# A nanobody against a Bernardetia sorting-domain protein

The target is a secretion system C-terminal sorting domain-containing protein from Bernardetia.

Target sequence: MNISKLIFALIFTLGFTFNSFATNVNTIKDVNEFTTTFSTKINNQATANIQNNQGTVIVTLTNEQGNILQERTITSENIKYTISLESLPKGTYFLQVRGEEKSSYETYYVN

Starting nanobody, numbered sequentially along the chain: QVQLQQSGGGLVQAGGSLRLSCAASGRTDSILTAGWFRQAPGKEREFVGGIIIVTSYTTYADSVRGRFTISRDDAKATVYLQMNSLKPEDTAVYYCATSDAFIRLSSEELYEIWGQGTQVTVSS

A model of the two together, with the target as the first chain:
């Protein structure tokens, strides 16, 4: 088992980045591994359930023309973010949760 | 981790047609929006048209509406700009751009990844 060689190689890699490219190696840290689940449309509401958030994510509601109708920055570890679709014009809408490394979205139709 | 490679430009006579291609590589499944912009000599870069990938919703600048059409080929991860009835004032460097977010298609500052540009020259 070459665990000591693996640890030794990691130390040498970090040493090089401290001299010239430390920010590049240091940016390989843990990624914010939040999860998002989306509701079906119930009572003209859409919900993004964000879990295990260890950083900053942005929640947006947009229409199919790209207009941002709502935007909120989330720093909470866990939150259910609910948006009313009531009174919106008939059409297609996107609820997106976006972090630094990943995003997800759900499509909602208003009749 | 997305890169854009443009092709399809060149010289064409007024009234002619050209199709520009914007081929994406890398994490192409992350692309949600794409836009086309152009910059004529001595002018600011301006919006030409854009598309929301998942719905194929398109919108165009008034100056090109009815003459230009955006389409896509999902298998090739490529977005096209078909330019018909070209005029000398369409002469410009054309750029494609993409975003991994749903954005206002005409807002160039919201696009994260840009192609290298391709020259279109329309002679009279």
């Amino acid at each position: 088992m070459n665990i000591s060689k693996l640890i030794f190689a990691l130390i040498f890699t970090l040493g090089f980045t401290f001299n010239s490219f430390a920010t590049n190696v240091n940016t390989i840290k843990d990624v914010n591994e939040f999860t998002t689940t989306f509701s079906t449309k119930i009572n003209n509401q859409a919900t993004a359930n964000i879990q295990n958030n260890q950083g900053t994510v942005i929640v947006t509601l947009t229409n199919e023309q790209g207009n941002i109708l709502q935007e909120r920055t989330i720093t909470s570890e866990n939150i259910k973010y609910t948006i009313s679709l009531e009174s919106l014009p008939k059409g297609t809408y996107f609820l997106q949760v976006r972090g630094e490394e990943k995003s997800s979205y759900e499509t909602y139709y208003v009749n | 981790q997305v890169q854009l490679q443009q092709s399809g430009g060149g010289l064409v006579q007024a009234g002619g047609s050209l199709r520009l291609s914007c081929a994406a590589s890398g994490r192409t499944d992350s692309i949600l929006t794409a836009g086309w912009f152009r910059q004529a000599p001595g002018k600011e870069r301006e919006f030409v048209g854009g598309i929301i990938i998942v719905t194929s919703y398109t919108t165009y600048a008034d100056s090109v509406r009815g003459r230009f059409t955006i389409s896509r080929d999902d298998a090739k991860a490529t977005v096209y700009l078909q330019m018909n009835s070209l005029k000398p004032e369409d002469t410009a460097v054309y750029y494609c751009a993409t975003s991994d977010a749903f954005i206002r298609l005409s807002s160039e500052e919201l696009y994260e990844i840009w192609g290298q540009g391709t020259q279109v020259t329309v002679s009279s």

All structures and binding changes here are computed predictions, not experimental observations.

## CDR3 and the target's strands

Is a mutant combining alanine 101 to glutamine with phenylalanine 102 to isoleucine predicted to out-bind the starting nanobody, the initial baseline?

Result: No, it falls short. In the baseline's CDR3, Ala101 rests against target Arg98, while Phe102 lies across target Thr62, Phe94, Gln96 and Tyr105 and hydrogen-bonds to Gln96 through its backbone. The mutant has no reliable placement. Crowding at 101 or losing the broad ring at 102 could be responsible, so neither substitution can be singled out.

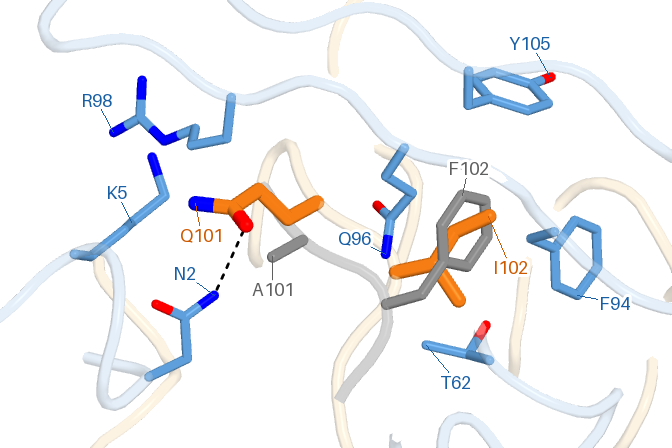
Alanine 101 to glutamine and phenylalanine 102 to isoleucine near target Phe94, Gln96, Arg98 and Tyr105, with old side chains gray, new ones orange and target residues blue. Each close-up shows one of several predicted models, with close polar atoms joined by dashes; the discussion ignores those that don't recur across predictions.

## CDR2 beside target Glu64 and Phe94

Does tyrosine 57 to proline give the target a stronger predicted partner than the baseline?

Result: No, a much weaker one. Tyr57 of CDR2 leans on Glu64 and Gln65 in a target loop, and with proline the binding arrangement becomes uncertain. Proline has little reach and restricts the backbone, which probably costs that contact and may distort CDR2.

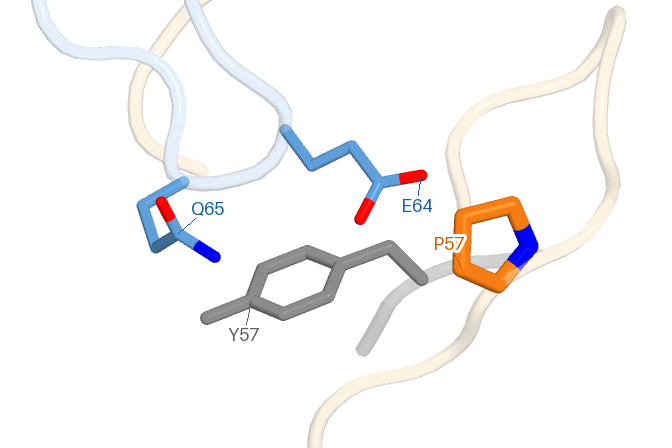
Tyrosine 57 to proline beside target Glu64 and Gln65.

How does valine 54 to tyrosine affect predicted binding strength?

Result: It decreases sharply. The small, branched Val54 of CDR2 sits against target Phe94, whereas the mutant cannot be positioned with confidence. Tyrosine may simply be too large for the space beside that ring.

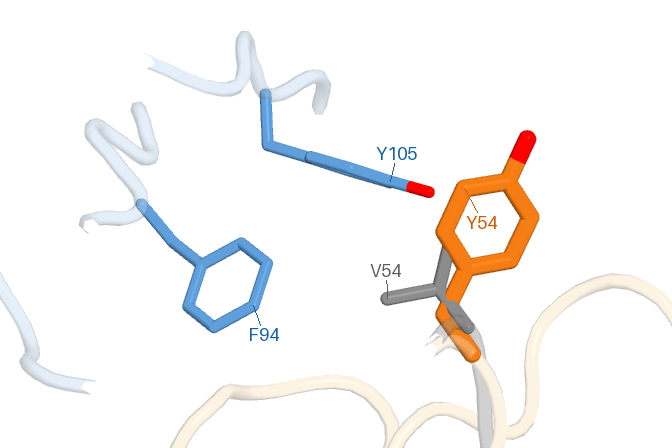
Valine 54 to tyrosine near target Phe94 and Tyr105.

Can the isoleucine 52 to proline mutant out-bind the baseline in the model?

Result: No, it falls far short. Ile52 of CDR2 touches both Glu64 and Phe94 of the target, bridging a loop and a strand. No dependable complex emerges with proline, which plausibly removes useful hydrophobic bulk and disturbs the backbone leading into CDR2.

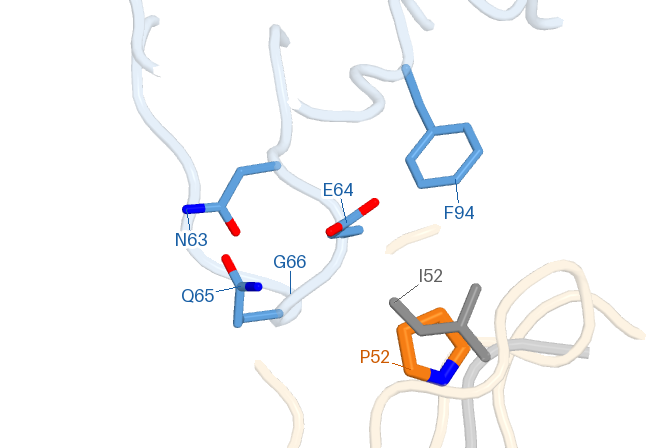
Isoleucine 52 to proline near target Glu64, Gln65 and Phe94.

Do threonine 33 to serine and tyrosine 57 to arginine together give the target a stronger predicted partner?

Result: Yes, a stronger partner, which becomes the baseline with both substitutions. Position 33 in CDR1 has no lasting contact before or after. Where Tyr57 lay against target Glu64 and Gln65, Arg57 packs against Glu64, forms a salt bridge with it and hydrogen-bonds to its backbone.

The nanobody also shifts. Its Val54 reaches target Tyr105, but its Ile52 leaves target Glu64, and backbone hydrogen bonds from Phe102 to target Gln96 and from Arg104 to target Gly66 disappear. Charge pairing is a plausible source of the gain, although neither substitution is tested alone.

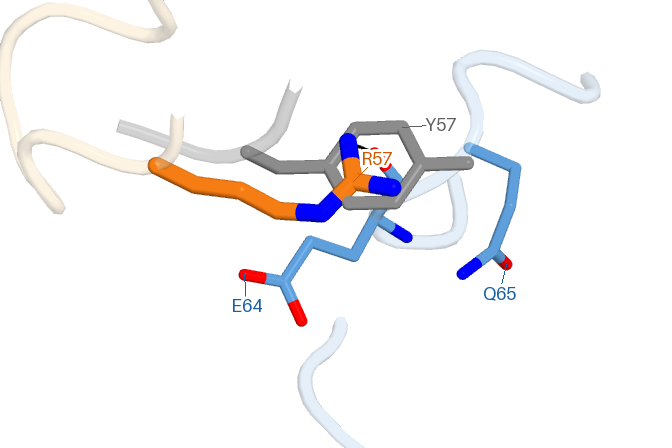
Tyrosine 57 to arginine beside target Glu64 and Gln65.

## CDR3 and its neighboring loops

What does glutamate 108 to proline do to predicted binding strength?

Result: It is essentially unaffected, and the baseline keeps Glu108. Neither side chain at this CDR3 position stays in contact with the target, which may explain why losing a charge and stiffening the backbone matter so little.

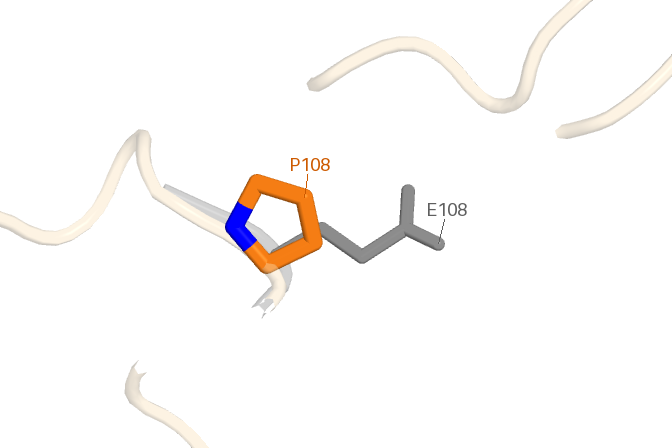
Glutamate 108 to proline, with no target residue close enough to be drawn.

Is a mutant with arginine 57 to histidine and phenylalanine 102 to leucine expected to out-bind the baseline?

Result: No, it falls far short. The baseline holds target Glu64 with Arg57 and covers target Thr62, Phe94, Gln96 and Tyr105 with Phe102, but the mutant has no convincing binding mode. Histidine is shorter than arginine and mostly neutral, and leucine lacks a flat aromatic face. Either difference could matter.

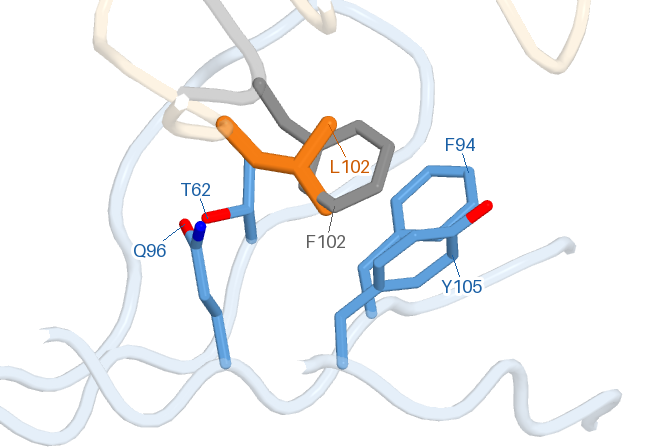
Phenylalanine 102 to leucine among target Thr62, Phe94, Gln96 and Tyr105.

Does pairing leucine 32 to glutamate with alanine 101 to serine give the target a stronger predicted partner?

Result: No, a much weaker one. In the baseline, Leu32 of CDR1 rests on target Tyr105, and Ala101 only grazes target Gln96 and Arg98. The mutant's placement is unresolved. Putting a negative charge against an aromatic ring seems the likelier problem, but the serine may contribute.

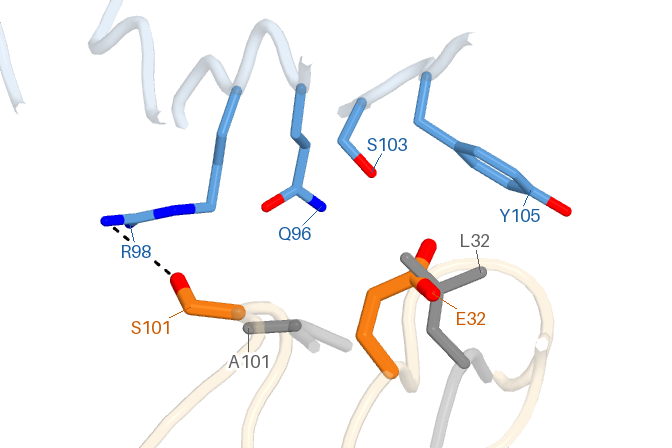
Leucine 32 to glutamate and alanine 101 to serine near target Gln96, Arg98 and Tyr105.

What is the predicted impact of arginine 104 to threonine?

Result: Binding strength decreases greatly, and the mutant cannot be docked reliably. Arg104 of CDR3 merely brushes target Gln65 and Gly66 in this baseline, so its contacts do not explain such a large loss. It might support the shape of CDR3 or offer a useful charge near the target's acidic residues.

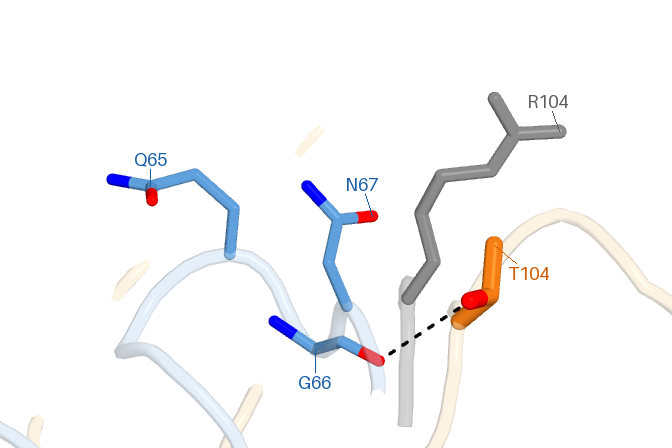
Arginine 104 to threonine beside target Gln65, Gly66 and Asn67.

Can a mutant carrying arginine 57 to serine and phenylalanine 102 to isoleucine out-bind the baseline in the model?

Result: No, it falls short. Ser57 still touches target Glu64 but lacks arginine's salt bridge and hydrogen bond. Ile102 keeps the packing against target Phe94 and Tyr105 and gives up that against Thr62 and Gln96, while gaining a backbone hydrogen bond to Gln96.

Nanobody Asp100 moves its backbone hydrogen bond from target Gln96 to Ser103, and nanobody Arg104 regains its backbone link to target Gly66. These bonds apparently do not make up for the smaller side chains, whose separate effects are unknown.

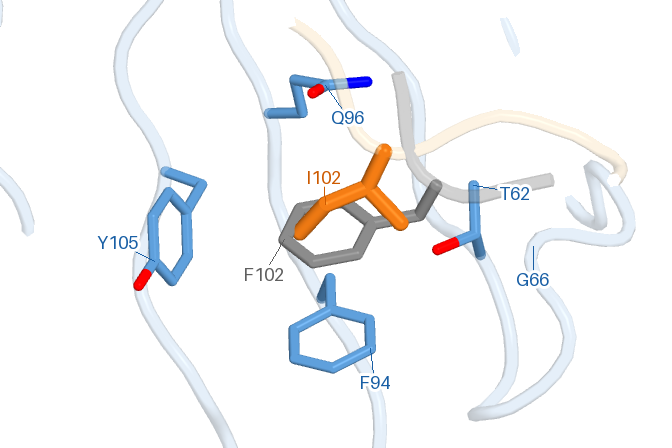
Phenylalanine 102 to isoleucine near target Thr62, Phe94, Gln96 and Tyr105.

## The target's Glu64 loop and aromatic patch

Does arginine 57 to lysine give the target a stronger predicted partner than the baseline?

Result: Yes, a stronger partner, and Lys57 joins the baseline. Lysine packs against target Glu64 without arginine's salt bridge or hydrogen bond, and nanobody Ile52 returns to Glu64. The salt bridge is therefore dispensable. A slimmer side chain may let CDR2 settle better while keeping a positive charge nearby.

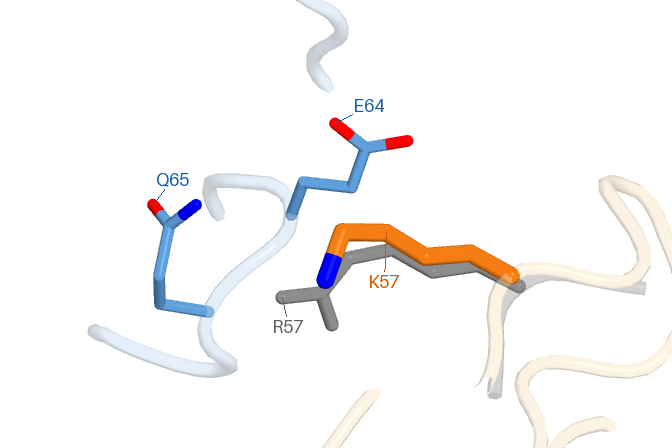
Arginine 57 to lysine beside target Glu64 and Gln65.

How do phenylalanine 102 to alanine and isoleucine 103 to glutamate together affect predicted binding strength?

Result: It decreases sharply. In this baseline, Phe102 contacts target Thr62, Phe94 and Tyr105, while Ile103 lightly touches target Gln65 and Gly66. No trustworthy arrangement is found for the mutant. Alanine probably leaves a gap where the ring sat, and glutamate brings negative charge toward an already acidic loop, but their effects cannot be separated.

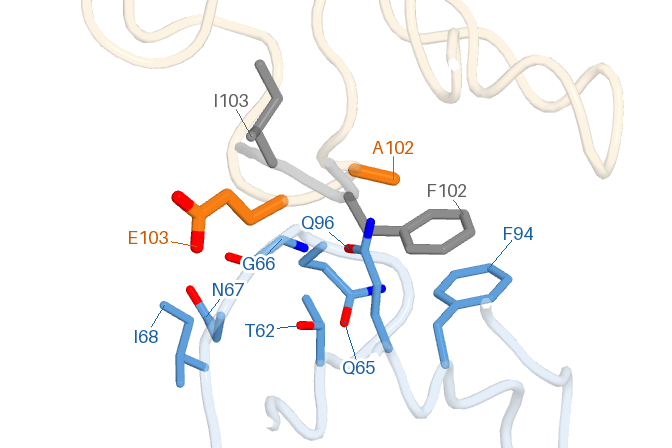
Phenylalanine 102 to alanine and isoleucine 103 to glutamate, overlaid on the baseline pose near target Thr62, Gln65, Gly66 and Phe94.

Is the phenylalanine 102 to tryptophan mutant predicted to out-bind the baseline?

Result: No, it falls far short. Phe102 fits among target Thr62, Phe94 and Tyr105, whereas tryptophan leaves the complex poorly defined. This substitution is made alone, so being aromatic is evidently not enough. The larger double ring probably exceeds the available room.

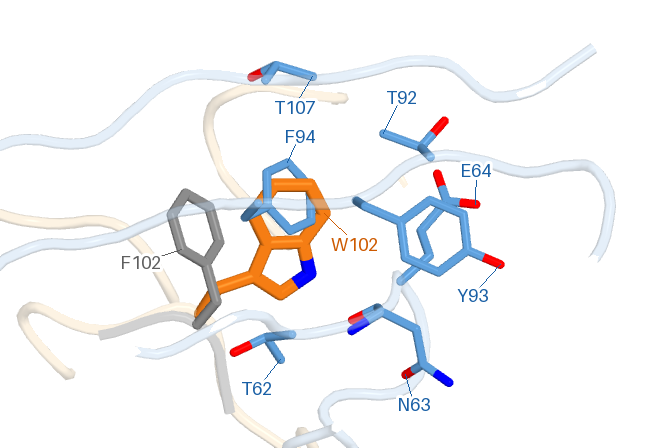
Phenylalanine 102 to tryptophan, overlaid on the baseline pose near target Thr62, Glu64, Thr92 and Phe94.

## CDR1 and the edges of the interface

Does leucine 32 to valine give the target a stronger predicted partner?

Result: Yes, a stronger partner, and Val32 is carried into the baseline. Valine rests on target Tyr105 just as leucine does, and the gains appear elsewhere. Nanobody Arg27 now reaches target Glu101, and nanobody Phe102 recovers its packing and backbone hydrogen bond with target Gln96. The shorter hydrophobic side chain may allow the surrounding loops to sit closer.

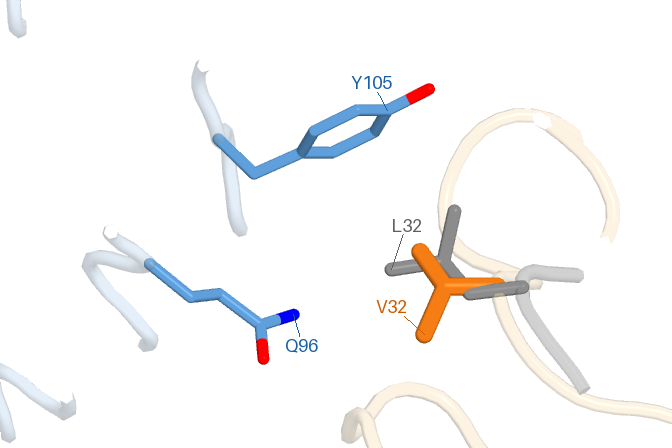
Leucine 32 to valine near target Gln96 and Tyr105.

With Lys57 and Val32 in the baseline, what is the predicted impact of arginine 104 to threonine?

Result: Binding strength decreases. Arg104 now hydrogen-bonds to target Asn67, while Thr104 bonds to the backbone of target Gln65 instead. Threonine thus finds a partner yet loses out in this background too, suggesting that arginine's length or charge offers something a short polar group does not.

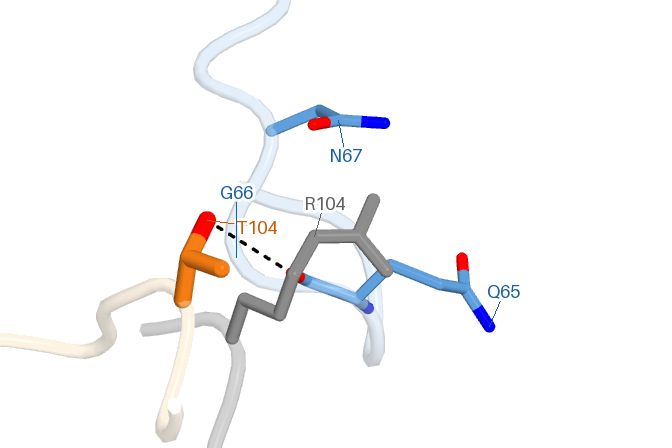
Arginine 104 to threonine near target Gln65, Gly66 and Asn67.

Can the arginine 27 to serine mutant out-bind the baseline in the model?

Result: No, it roughly ties, so Arg27 stays. This CDR1 arginine lies against target Glu101 and hydrogen-bonds to its backbone, whereas serine makes no persistent contact. The interaction seems to add little, perhaps because it is exposed to water.

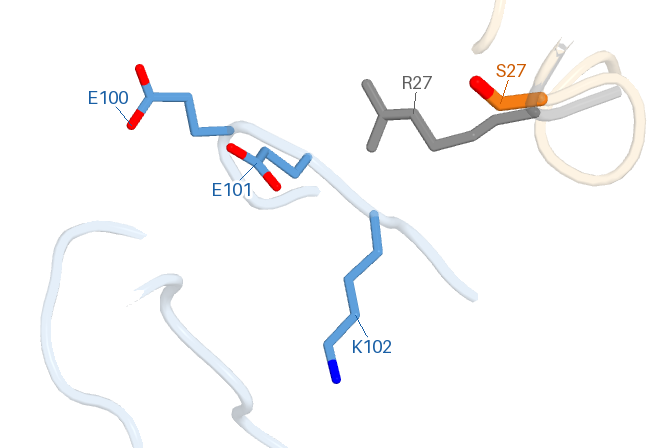
Arginine 27 to serine near target Glu100, Glu101 and Lys102.

## The complete interface

The best design carries leucine 32 to valine, threonine 33 to serine and tyrosine 57 to lysine. It is predicted to bind far better than the starting nanobody, with a confidently modelled interface.

Final sequence: QVQLQQSGGGLVQAGGSLRLSCAASGRTDSIVSAGWFRQAPGKEREFVGGIIIVTSKTTYADSVRGRFTISRDDAKATVYLQMNSLKPEDTAVYYCATSDAFIRLSSEELYEIWGQGTQVTVSS

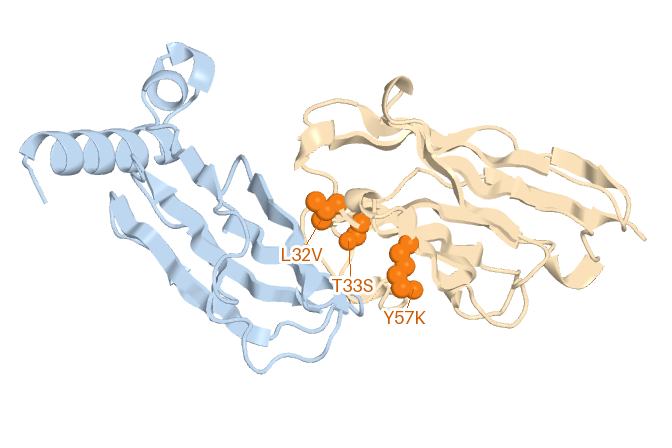
The whole final complex, with the target pale blue, the nanobody pale orange and side chains that differ from the start as orange spheres.

The predictions favor closely fitted hydrophobic side chains over the target's Phe94 and Tyr105. Nanobody Phe102 spans these residues along with Thr62 and Gln96, and every mutant replacing it fares worse, though only tryptophan is tested alone. Nanobody Ile52, Val54 and Thr55 gather around target Phe94, and at position 32 valine is preferred to leucine against target Tyr105.

Around this core, the predictions favor long, positively charged side chains facing the target loop from Glu64 to Asn67: lysine over arginine at nanobody position 57, and arginine over threonine at 104. Nanobody Asp100, never varied, forms a salt bridge with target Arg98, which the small Ala101 also touches. Nanobody positions 27 and 108 tolerate the substitutions tried.

The predictions disfavor proline at nanobody positions 52 and 57, tyrosine at 54 and tryptophan at 102. Glutamate at 32 or 103 and larger or more polar residues at 101 also look unpromising, although that evidence comes only from paired substitutions.